The target is a DRBM domain-containing protein from Salvia, possibly a single domain of it.

Target sequence (residues unprefixed): MLSQECRNPSPNFSNPTSSTVSVNSNNQSDFVKGSAKAYLHLLCTAKHWKQPLFECCNEEGPPHIKLFTFKVSILSEVGFVILESYSHARSTKKAAAEDAAEGALWCLKHMTI

Starting antibody Fv (heavy chain H:, light chain L:, each numbered sequentially): VH: QVQLVQSGAEVKKPGSSVKVSCKASGGTFRIVYDSWVRQAPGQGLEWMGSINLIEGRANYAQKFQGRVTITADESTSTAYMELSSLRSEDTAVYYCAREKVLGFVHWGQGTLVTVSS VL: DIQMTQSPSSVSASVGDRVTITCRASQGILDLLNWYQQKPGKAPKLLIYAADSLASGVPSRFSGSGSGTDFTLTISSLQPEDFATYYCQQELSGYTFGQGTKVEIK

Predicted structure:
């Protein structure tokens, strides 16, 4: 068993809106810094891992105020799970996916793999 | 603490091969690349190749493709680098190194390989 | 292959000086740039990873900055133990080191 679960430790101030990391810059580096999901895809390529797998694992609430929770799985080249990260509940699927990616990046930088 | 211990210094003839070992002890890793970096006397650092210790798949710097073979034995926590068709310019200190995710955090002590006629 | 070019090749400085070393990549490498210190007869030591993140146990006088193609290592106040050679290294595609910058104490 080589997998590890992690979550982004950033405070959840009971506000489900994550700060979307949006980039208005023409600089390619700034664009990558502005999207954790995009950065994670590039990091997995650099490490010869499969592209990260994002899955919506929970939807809650009525349709007009629905909250989404995403999981991202980081897989080795042959498909072994290296780690999984779950988002906080977020108001859009895009925000939940970005939050899951932020958690994965935090784990990759701060935890012993 | 992870410690990387390499095999001892070697003196080799041109045209021969050398195989350097790197044994890891201490610590626990989930995913690790074992990488090989050499340094010729008075010169800089040069990456040769890496192996994924879980999957056993190696990748190599273009300069060394066809001459270098990197393997690993998970049961002994040991990686190996073999360089064939040695030339005098292959005289260098050969390091094994490992990374958590970014950067080579752990380095072996280095193995001097001298290629002389 | 991605080439990494450091400058200067050497610098001579006094204790307490600010020292700046630059590294340029032949193409954009995001922030996937690491810095190493190497003293004679020793293995390299990781100083900075991901352009600006300080490795464990590294003194805070070391800092890194940059993204894309241009990167900088700064030693804010040079100490006698900082006499060494410094290397940058990209890891977007393979691993390529700069040629090194030797820091000498006057």
């Amino acid at each position: 068993m080589l997998s590890q679960e992690c979550r982004n430790p950033s405070p959840n101030f009971s506000n489900p809106t994550s700060s979307t990391v949006s980039v208005n810059s023409n600089n390619q580096s700034d664009f990558v810094k502005g999207s954790a999901k995009a950065y994670l895809h590039l990091l997995c390529t650099a490490k010869h891992w499969k592209q990260p797998l994002f899955e919506c694992c929970n939807e809650e609430g009525p349709p007009h105020i629905k909250l989404f929770t995403f999981k991202v799985s980081i897989l080795s080249e042959v498909g072994f799970v290296i780690l999984e990260s779950y988002s906080h509940a977020r108001s859009t699927k895009k925000a939940a996916a970005e939050d899951a990616a932020e958690g994965a990046l935090w784990c990759l930088k701060h935890m012993t793999i | 603490q992870v410690q990387l211990v390499q095999s001892g210094a070697e003196v080799k003839k041109p045209g021969s091969s050398v195989k350097v070992s790197c044994k890891a002890s201490g610590g626990t890793f989930r995913i690790v690349y074992d990488s090989w970096v050499r340094q010729a006397p008075g010169q800089g650092l040069e990456w040769m190749g890496s192996i994924n210790l879980i999957e056993g798949r190696a990748n190599y710097a273009q300069k060394f493709q066809g001459r270098v073979t990197i393997t690993a034995d998970e049961s002994t926590s040991t990686a190996y680098m073999e360089l064939s068709s040695l030339r005098s310019e292959d005289t260098a200190v050969y390091y094994c190194a490992r990374e958590k995710v970014l950067g080579f955090v752990h380095w072996g002590q280095g193995t001097l390989v001298t290629v002389s006629s | 292959d991605i080439q990494m070019t450091q400058s200067p090749s050497s610098v001579s400085a006094s204790v307490g000086d600010r020292v700046t070393i630059t590294c340029r990549a032949s193409q954009g490498i995001l922030d996937l740039l690491n810095w190493y210190q190497q003293k004679p007869g020793k293995a390299p030591k990781l100083l900075i990873y991901a352009a600006d993140s300080l490795a464990s146990g590294v003194p805070s006088r070391f800092s890194g900055s940059g993204s894309g193609t241009d990167f900088t290592l700064t030693i804010s106040s040079l100490q006698p133990e900082d006499f060494a050679t410094y290397y940058c290294q990209q890891e977007l595609s393979g691993y390529t080191f700069g040629q090194g910058t030797k820091v000498e104490i006057k």

All structures, and all gains, losses and neutral effects described here, are computed rather than measured.

## Step 1: Positions H:55 and L:91

H:E55D/L:E91R is predicted to be severely damaging. In the starting design, H:Glu55 hydrogen-bonds to Ser76 and the backbone of Glu77 and Val78, while L:Glu91 forms a salt bridge with Lys47. The variant cannot be placed reliably on the target. Arginine may repel Lys47, although the two changes are not separated.

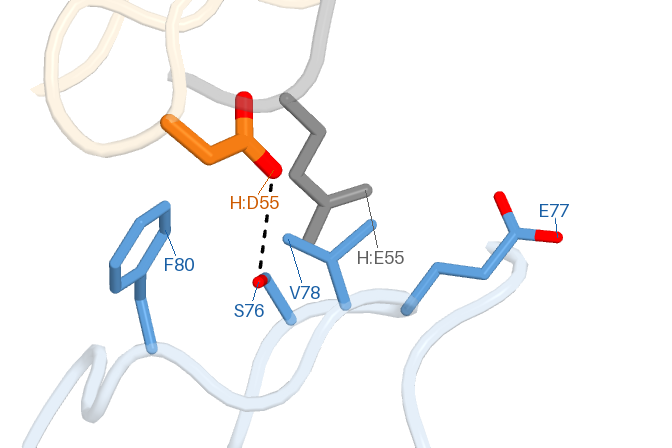
H:E55D beside Ser76, Glu77, Val78 and Phe80, with the old side chain gray, the new one orange and target residues blue. Here and below, any dashes link polar atoms that lie close in one sampled model; the discussion ignores those that don't recur across predictions.

## Step 2: Position H:54

With H:I54L, the modelled interaction gets stronger. In CDR-H2, isoleucine lies against Phe80, whereas leucine meets Met1. Both contacts are hydrophobic, so the gain may come from leucine's different branching. This variant becomes the working design.

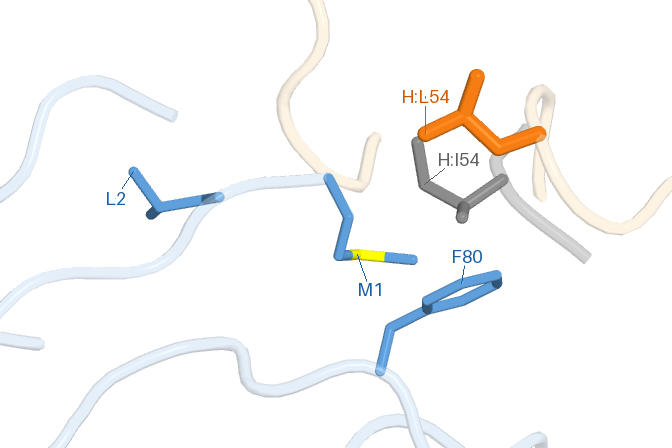
H:I54L with Met1, Leu2 and Phe80.

## Step 3: Positions H:33 and L:32

H:Y33F/L:L32R is predicted to bind far worse and is dropped. H:Tyr33 hydrogen-bonds to the Lys47 backbone, and L:Leu32 rests against Tyr39. The variant, which has no dependable binding mode, lacks the tyrosine hydroxyl and puts a charge at a hydrophobic contact. Either could contribute.

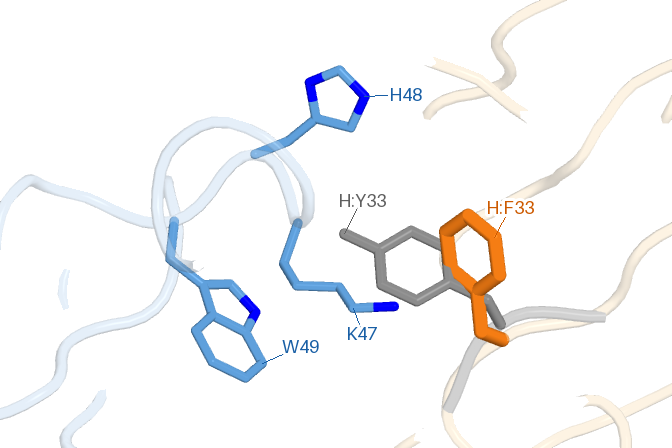
H:Y33F laid onto the earlier design's pose, near Lys47, His48 and Trp49.

## Step 4: Position H:102

H:L102R is predicted to destabilize the complex greatly. The leucine, in CDR-H3, only grazes Leu43, Lys47 and Lys109, and with arginine no reliable placement emerges. A charge probably suits this partly nonpolar site poorly, especially a positive one near lysines. Leucine stays.

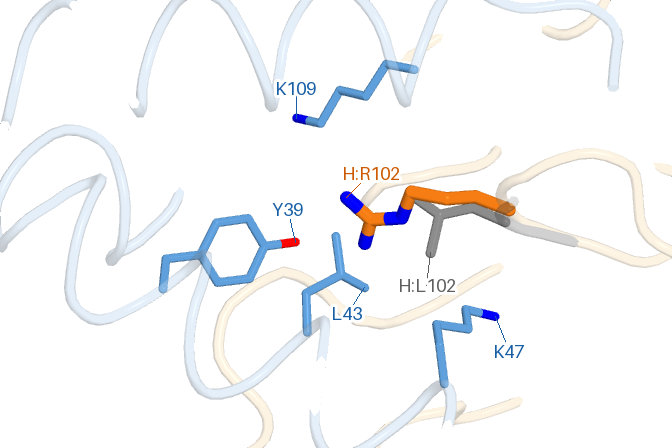
H:L102R laid onto the earlier design's pose, near Tyr39, Leu43, Lys47 and Lys109.

## Step 5: Positions L:30 and L:31

The modelled interaction gets weaker with L:L30M/L:D31L, which is set aside. Methionine keeps the contact with Leu42 but loses Tyr39. L:Leu31 meets Phe31, giving up the aspartate's hydrogen bond to Tyr39. The binder repositions, and new heavy-chain contacts with Trp49 and Ile113 apparently fail to compensate.

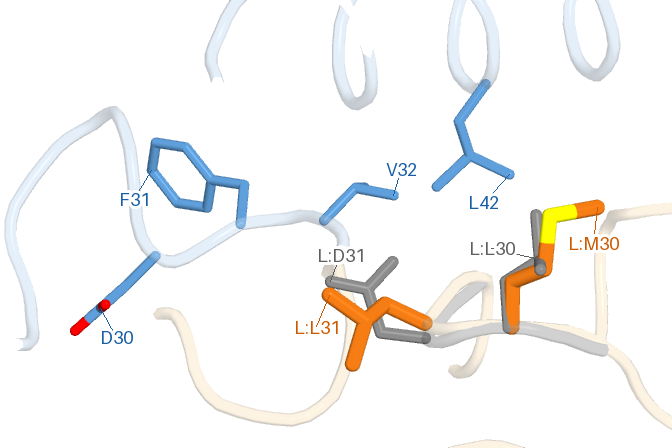
L:L30M/L:D31L near Asp30, Phe31, Val32 and Leu42, with the old binder laid onto the new pose.

## Step 6: Positions H:52 and H:100

H:N52S/H:K100V is predicted to be advantageous and is carried forward. Neither residue at H:52 engages the target consistently. H:Lys100 lies against Thr112, whereas valine only brushes Lys47 and Met111. H:Glu55 gains a hydrogen bond to the Val78 backbone, but H:Arg30 leaves Leu2, and both H:Tyr33 and L:Glu91 lose their bonds to Lys47. These contacts do not explain the improvement, though removing a positive charge near target lysines may help.

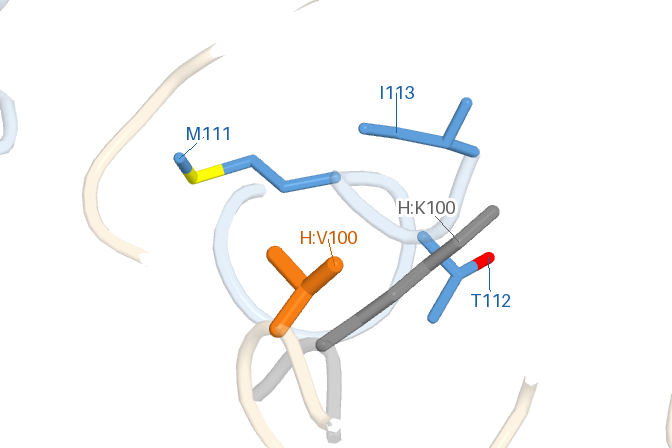
H:K100V with Met111, Thr112 and Ile113.

## Step 7: Position H:99

The H:E99L variant is predicted to bind worse. Glutamate forms a salt bridge with Lys47, which leucine can only skim. L:Glu91 regains its own bridge to that lysine, while H:Glu55 loses its bond to the Val78 backbone. The result suggests that Lys47 prefers an acidic partner at H:99, and glutamate is retained.

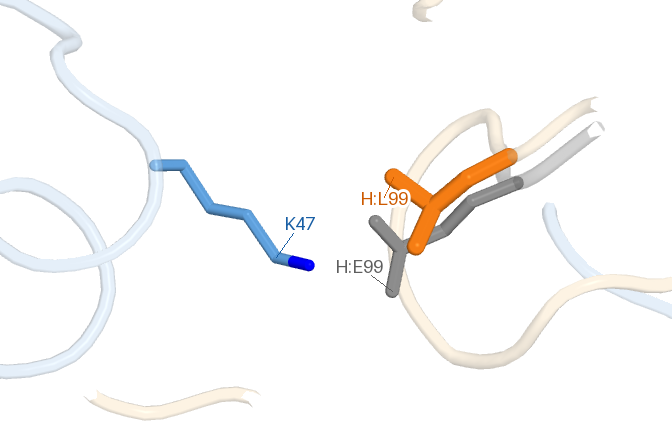
H:E99L beside Lys47.

## Step 8: Positions H:30 and H:59

H:R30L/H:N59T is predicted to be tolerated, without benefit. Leucine reaches Leu2, where arginine has no lasting contact, and threonine loses the asparagine's faint contact with His48. The bridge from L:Glu91 to Lys47 returns. Both positions seem peripheral, and neither change is kept.

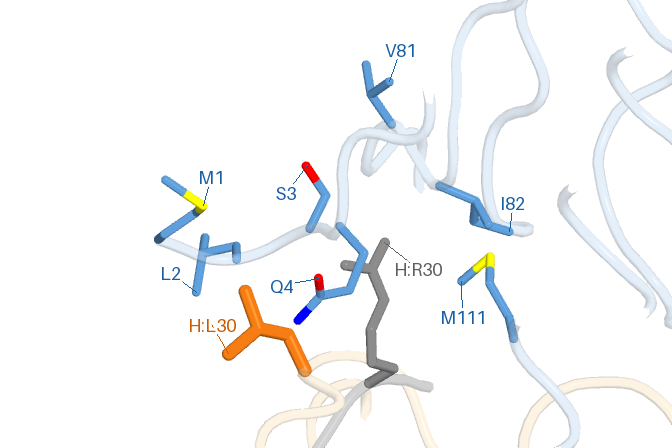
H:R30L with Met1, Leu2, Ser3, Gln4, Val81, Ile82 and Met111.

## Step 9: Positions H:100 and L:31

With H:V100T/L:D31E, the modelled interaction gets much weaker. Threonine loses valine's light contacts with Lys47 and Met111. L:Glu31 preserves the hydrogen bond and packing with Tyr39, and L:Glu91 bridges to Lys47, but the binder moves. The added polarity or the longer acid may disturb the fit, though the contacts hardly account for so large a loss. The pair is discarded.

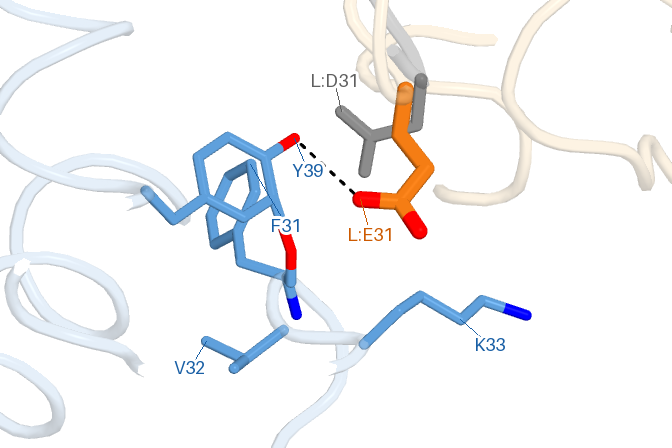
L:D31E with Phe31, Val32, Lys33 and Tyr39.

## Step 10: Position H:33

H:Y33T leaves predicted binding essentially unchanged. Tyrosine at this point hydrogen-bonds to Trp49, while the shorter threonine makes no persistent contact. Tyrosine stays but appears dispensable, which casts more suspicion on L:L32R in step 3.

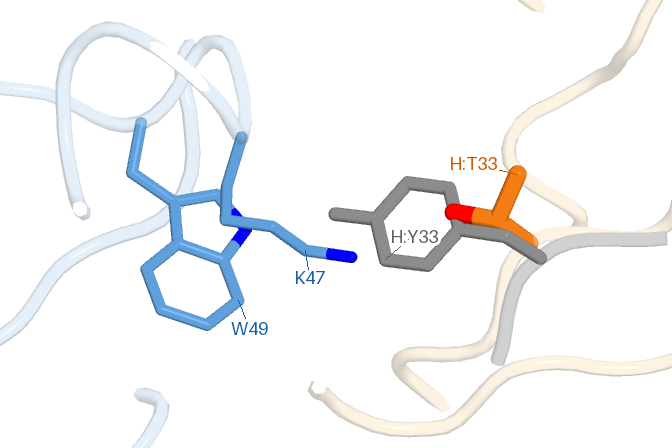
H:Y33T near Lys47 and Trp49.

## Step 11: Positions H:55 and L:30

H:E55D/L:L30V is predicted to be neutral and is not adopted. Aspartate lies against Val78 and Phe80, without glutamate's hydrogen bonds or its close approach to the like-charged Glu77. Valine keeps Leu42 but loses Phe31 and Tyr39. As the binder settles differently, L:Tyr49 leaves Lys109, H:Tyr33 bonds to the Lys47 backbone and L:Leu92 meets Leu42, so gains may offset losses.

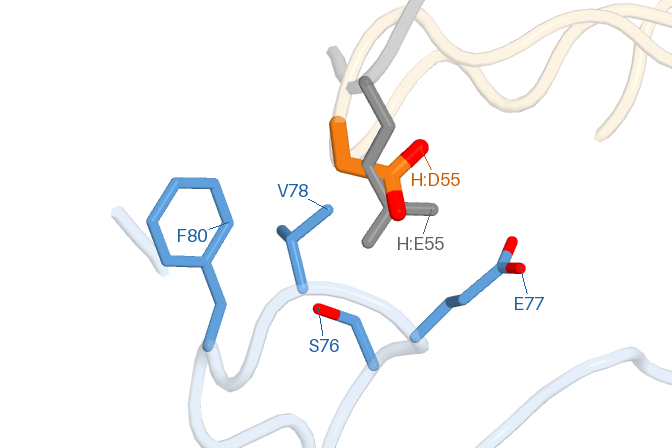
H:E55D with Ser76, Glu77, Val78 and Phe80.

## Step 12: Positions H:102 and L:30

H:L102F/L:L30S is predicted to stabilize the complex and gives the new working design. H:Leu102 has only a glancing contact with Leu43. Phenylalanine nestles against Leu43, Leu108, Lys109 and Thr112, and its backbone hydrogen-bonds to Thr112. L:Ser30 gives up most of leucine's contact with Phe31, Tyr39 and Leu42, while L:Leu92 engages Leu42. The ring plausibly fills an underused space between helices, although its effect is not isolated.

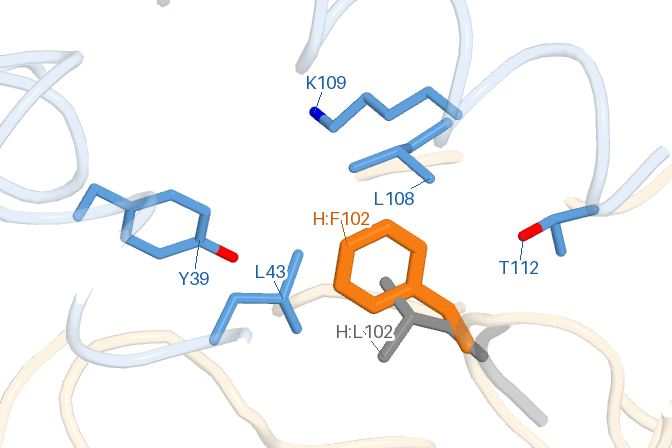
H:L102F among Tyr39, Leu43, Leu108, Lys109 and Thr112.

## Step 13: Positions H:102 and H:105

H:F102E/H:V105N is predicted to be highly damaging and is rejected. Glutamate keeps Leu43 and hydrogen-bonds to Tyr39, but loses Leu108, Lys109 and Thr112. Asparagine loses valine's slight contact with Thr112. The binder is displaced, gaining contacts with Lys47 and Glu77 but breaking others with Tyr39, Trp49 and Phe80. Together with step 4, this suggests that neither charge suits H:102.

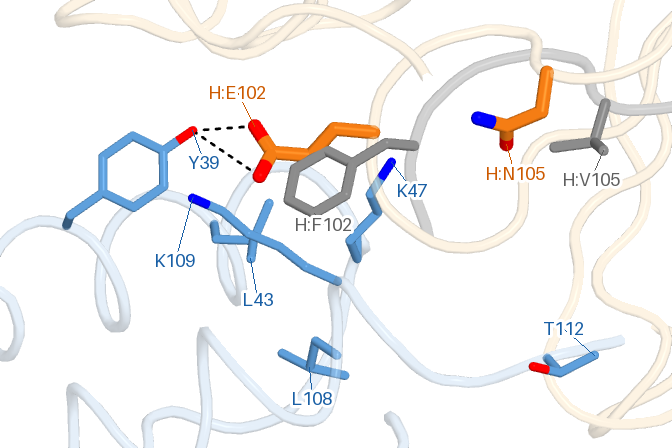
H:F102E/H:V105N with Tyr39, Leu43, Lys47, Leu108, Lys109 and Thr112.

## Step 14: Positions H:55 and H:57

The modelled interaction holds steady with H:E55D/H:R57I. Aspartate keeps the hydrogen bonds to Ser76 and Val78 and adds one to the Glu77 backbone, but loses Phe80 and sits near Glu77's negative charge. Isoleucine replaces arginine's salt bridge to Glu77 with packing against Glu77 and Val78. That bridge appears replaceable, but the working design stays.

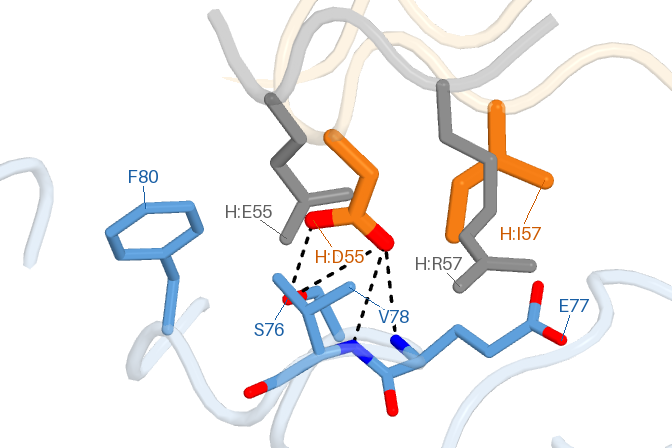
H:E55D/H:R57I with Ser76, Glu77, Val78 and Phe80.

## Step 15: Positions H:55 and H:56

H:E55D/H:G56I is predicted to bind about equally well and is not kept. Aspartate makes the same contacts as in step 14, and neither glycine nor isoleucine at H:56 engages the target. H:Tyr33 gains a bond to the Lys47 backbone as H:Val101 leaves Trp49. The repeated tolerance of H:Asp55 points to L:E91R as the likelier cause of the loss in step 1.

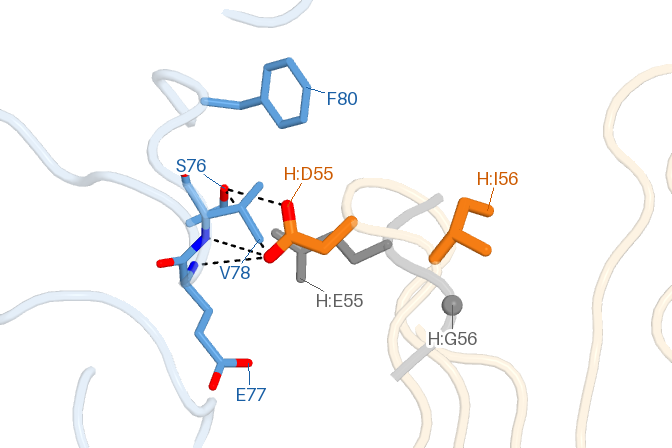
H:E55D/H:G56I with Ser76, Glu77, Val78 and Phe80.

## What the predictions favor

The best design is that of step 12, carrying H:N52S/H:I54L/H:K100V/H:L102F/L:L30S. It is predicted to bind far better than the starting design, with a confidently modelled interface.

Final sequence: VH: QVQLVQSGAEVKKPGSSVKVSCKASGGTFRIVYDSWVRQAPGQGLEWMGSISLLEGRANYAQKFQGRVTITADESTSTAYMELSSLRSEDTAVYYCAREVVFGFVHWGQGTLVTVSS VL: DIQMTQSPSSVSASVGDRVTITCRASQGISDLLNWYQQKPGKAPKLLIYAADSLASGVPSRFSGSGSGTDFTLTISSLQPEDFATYYCQQELSGYTFGQGTKVEIK

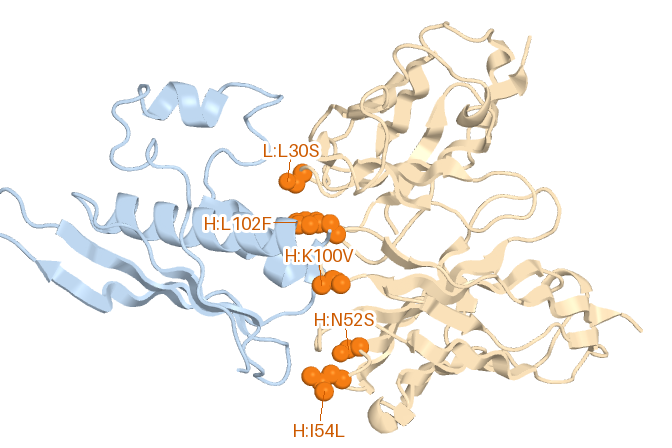
The final complex, with the target pale blue, the binder pale orange and side chains that differ from the start as orange spheres.

The predictions favor a hydrophobic CDR-H3 against the target's helices. An aromatic ring at H:102 fits among Leu43, Leu108, Lys109 and Thr112, while H:Val101 contacts Trp49 and Leu108 and bonds to Lys47 through its backbone. Valine is preferred at H:100, on evidence from paired changes. Lys47 calls for an acidic partner at H:99.

On one flank, H:Leu54 covers Phe80 in the final model, and either acid at H:55 suits the loop from Ser76 to Val78. On the other, L:Asp31 pairs with Lys33 and Tyr39, L:Leu92 covers Leu42, and L:Tyr49 meets Thr112 and Ile113. Positions H:30, H:33, H:56, H:57 and H:59 appear more permissive.

The models argue against a charge at H:102 and against losing the acid at H:99. Less certainly, because each was tested alongside another change, they also disfavor arginine at L:32 or L:91 and replacement of L:Asp31.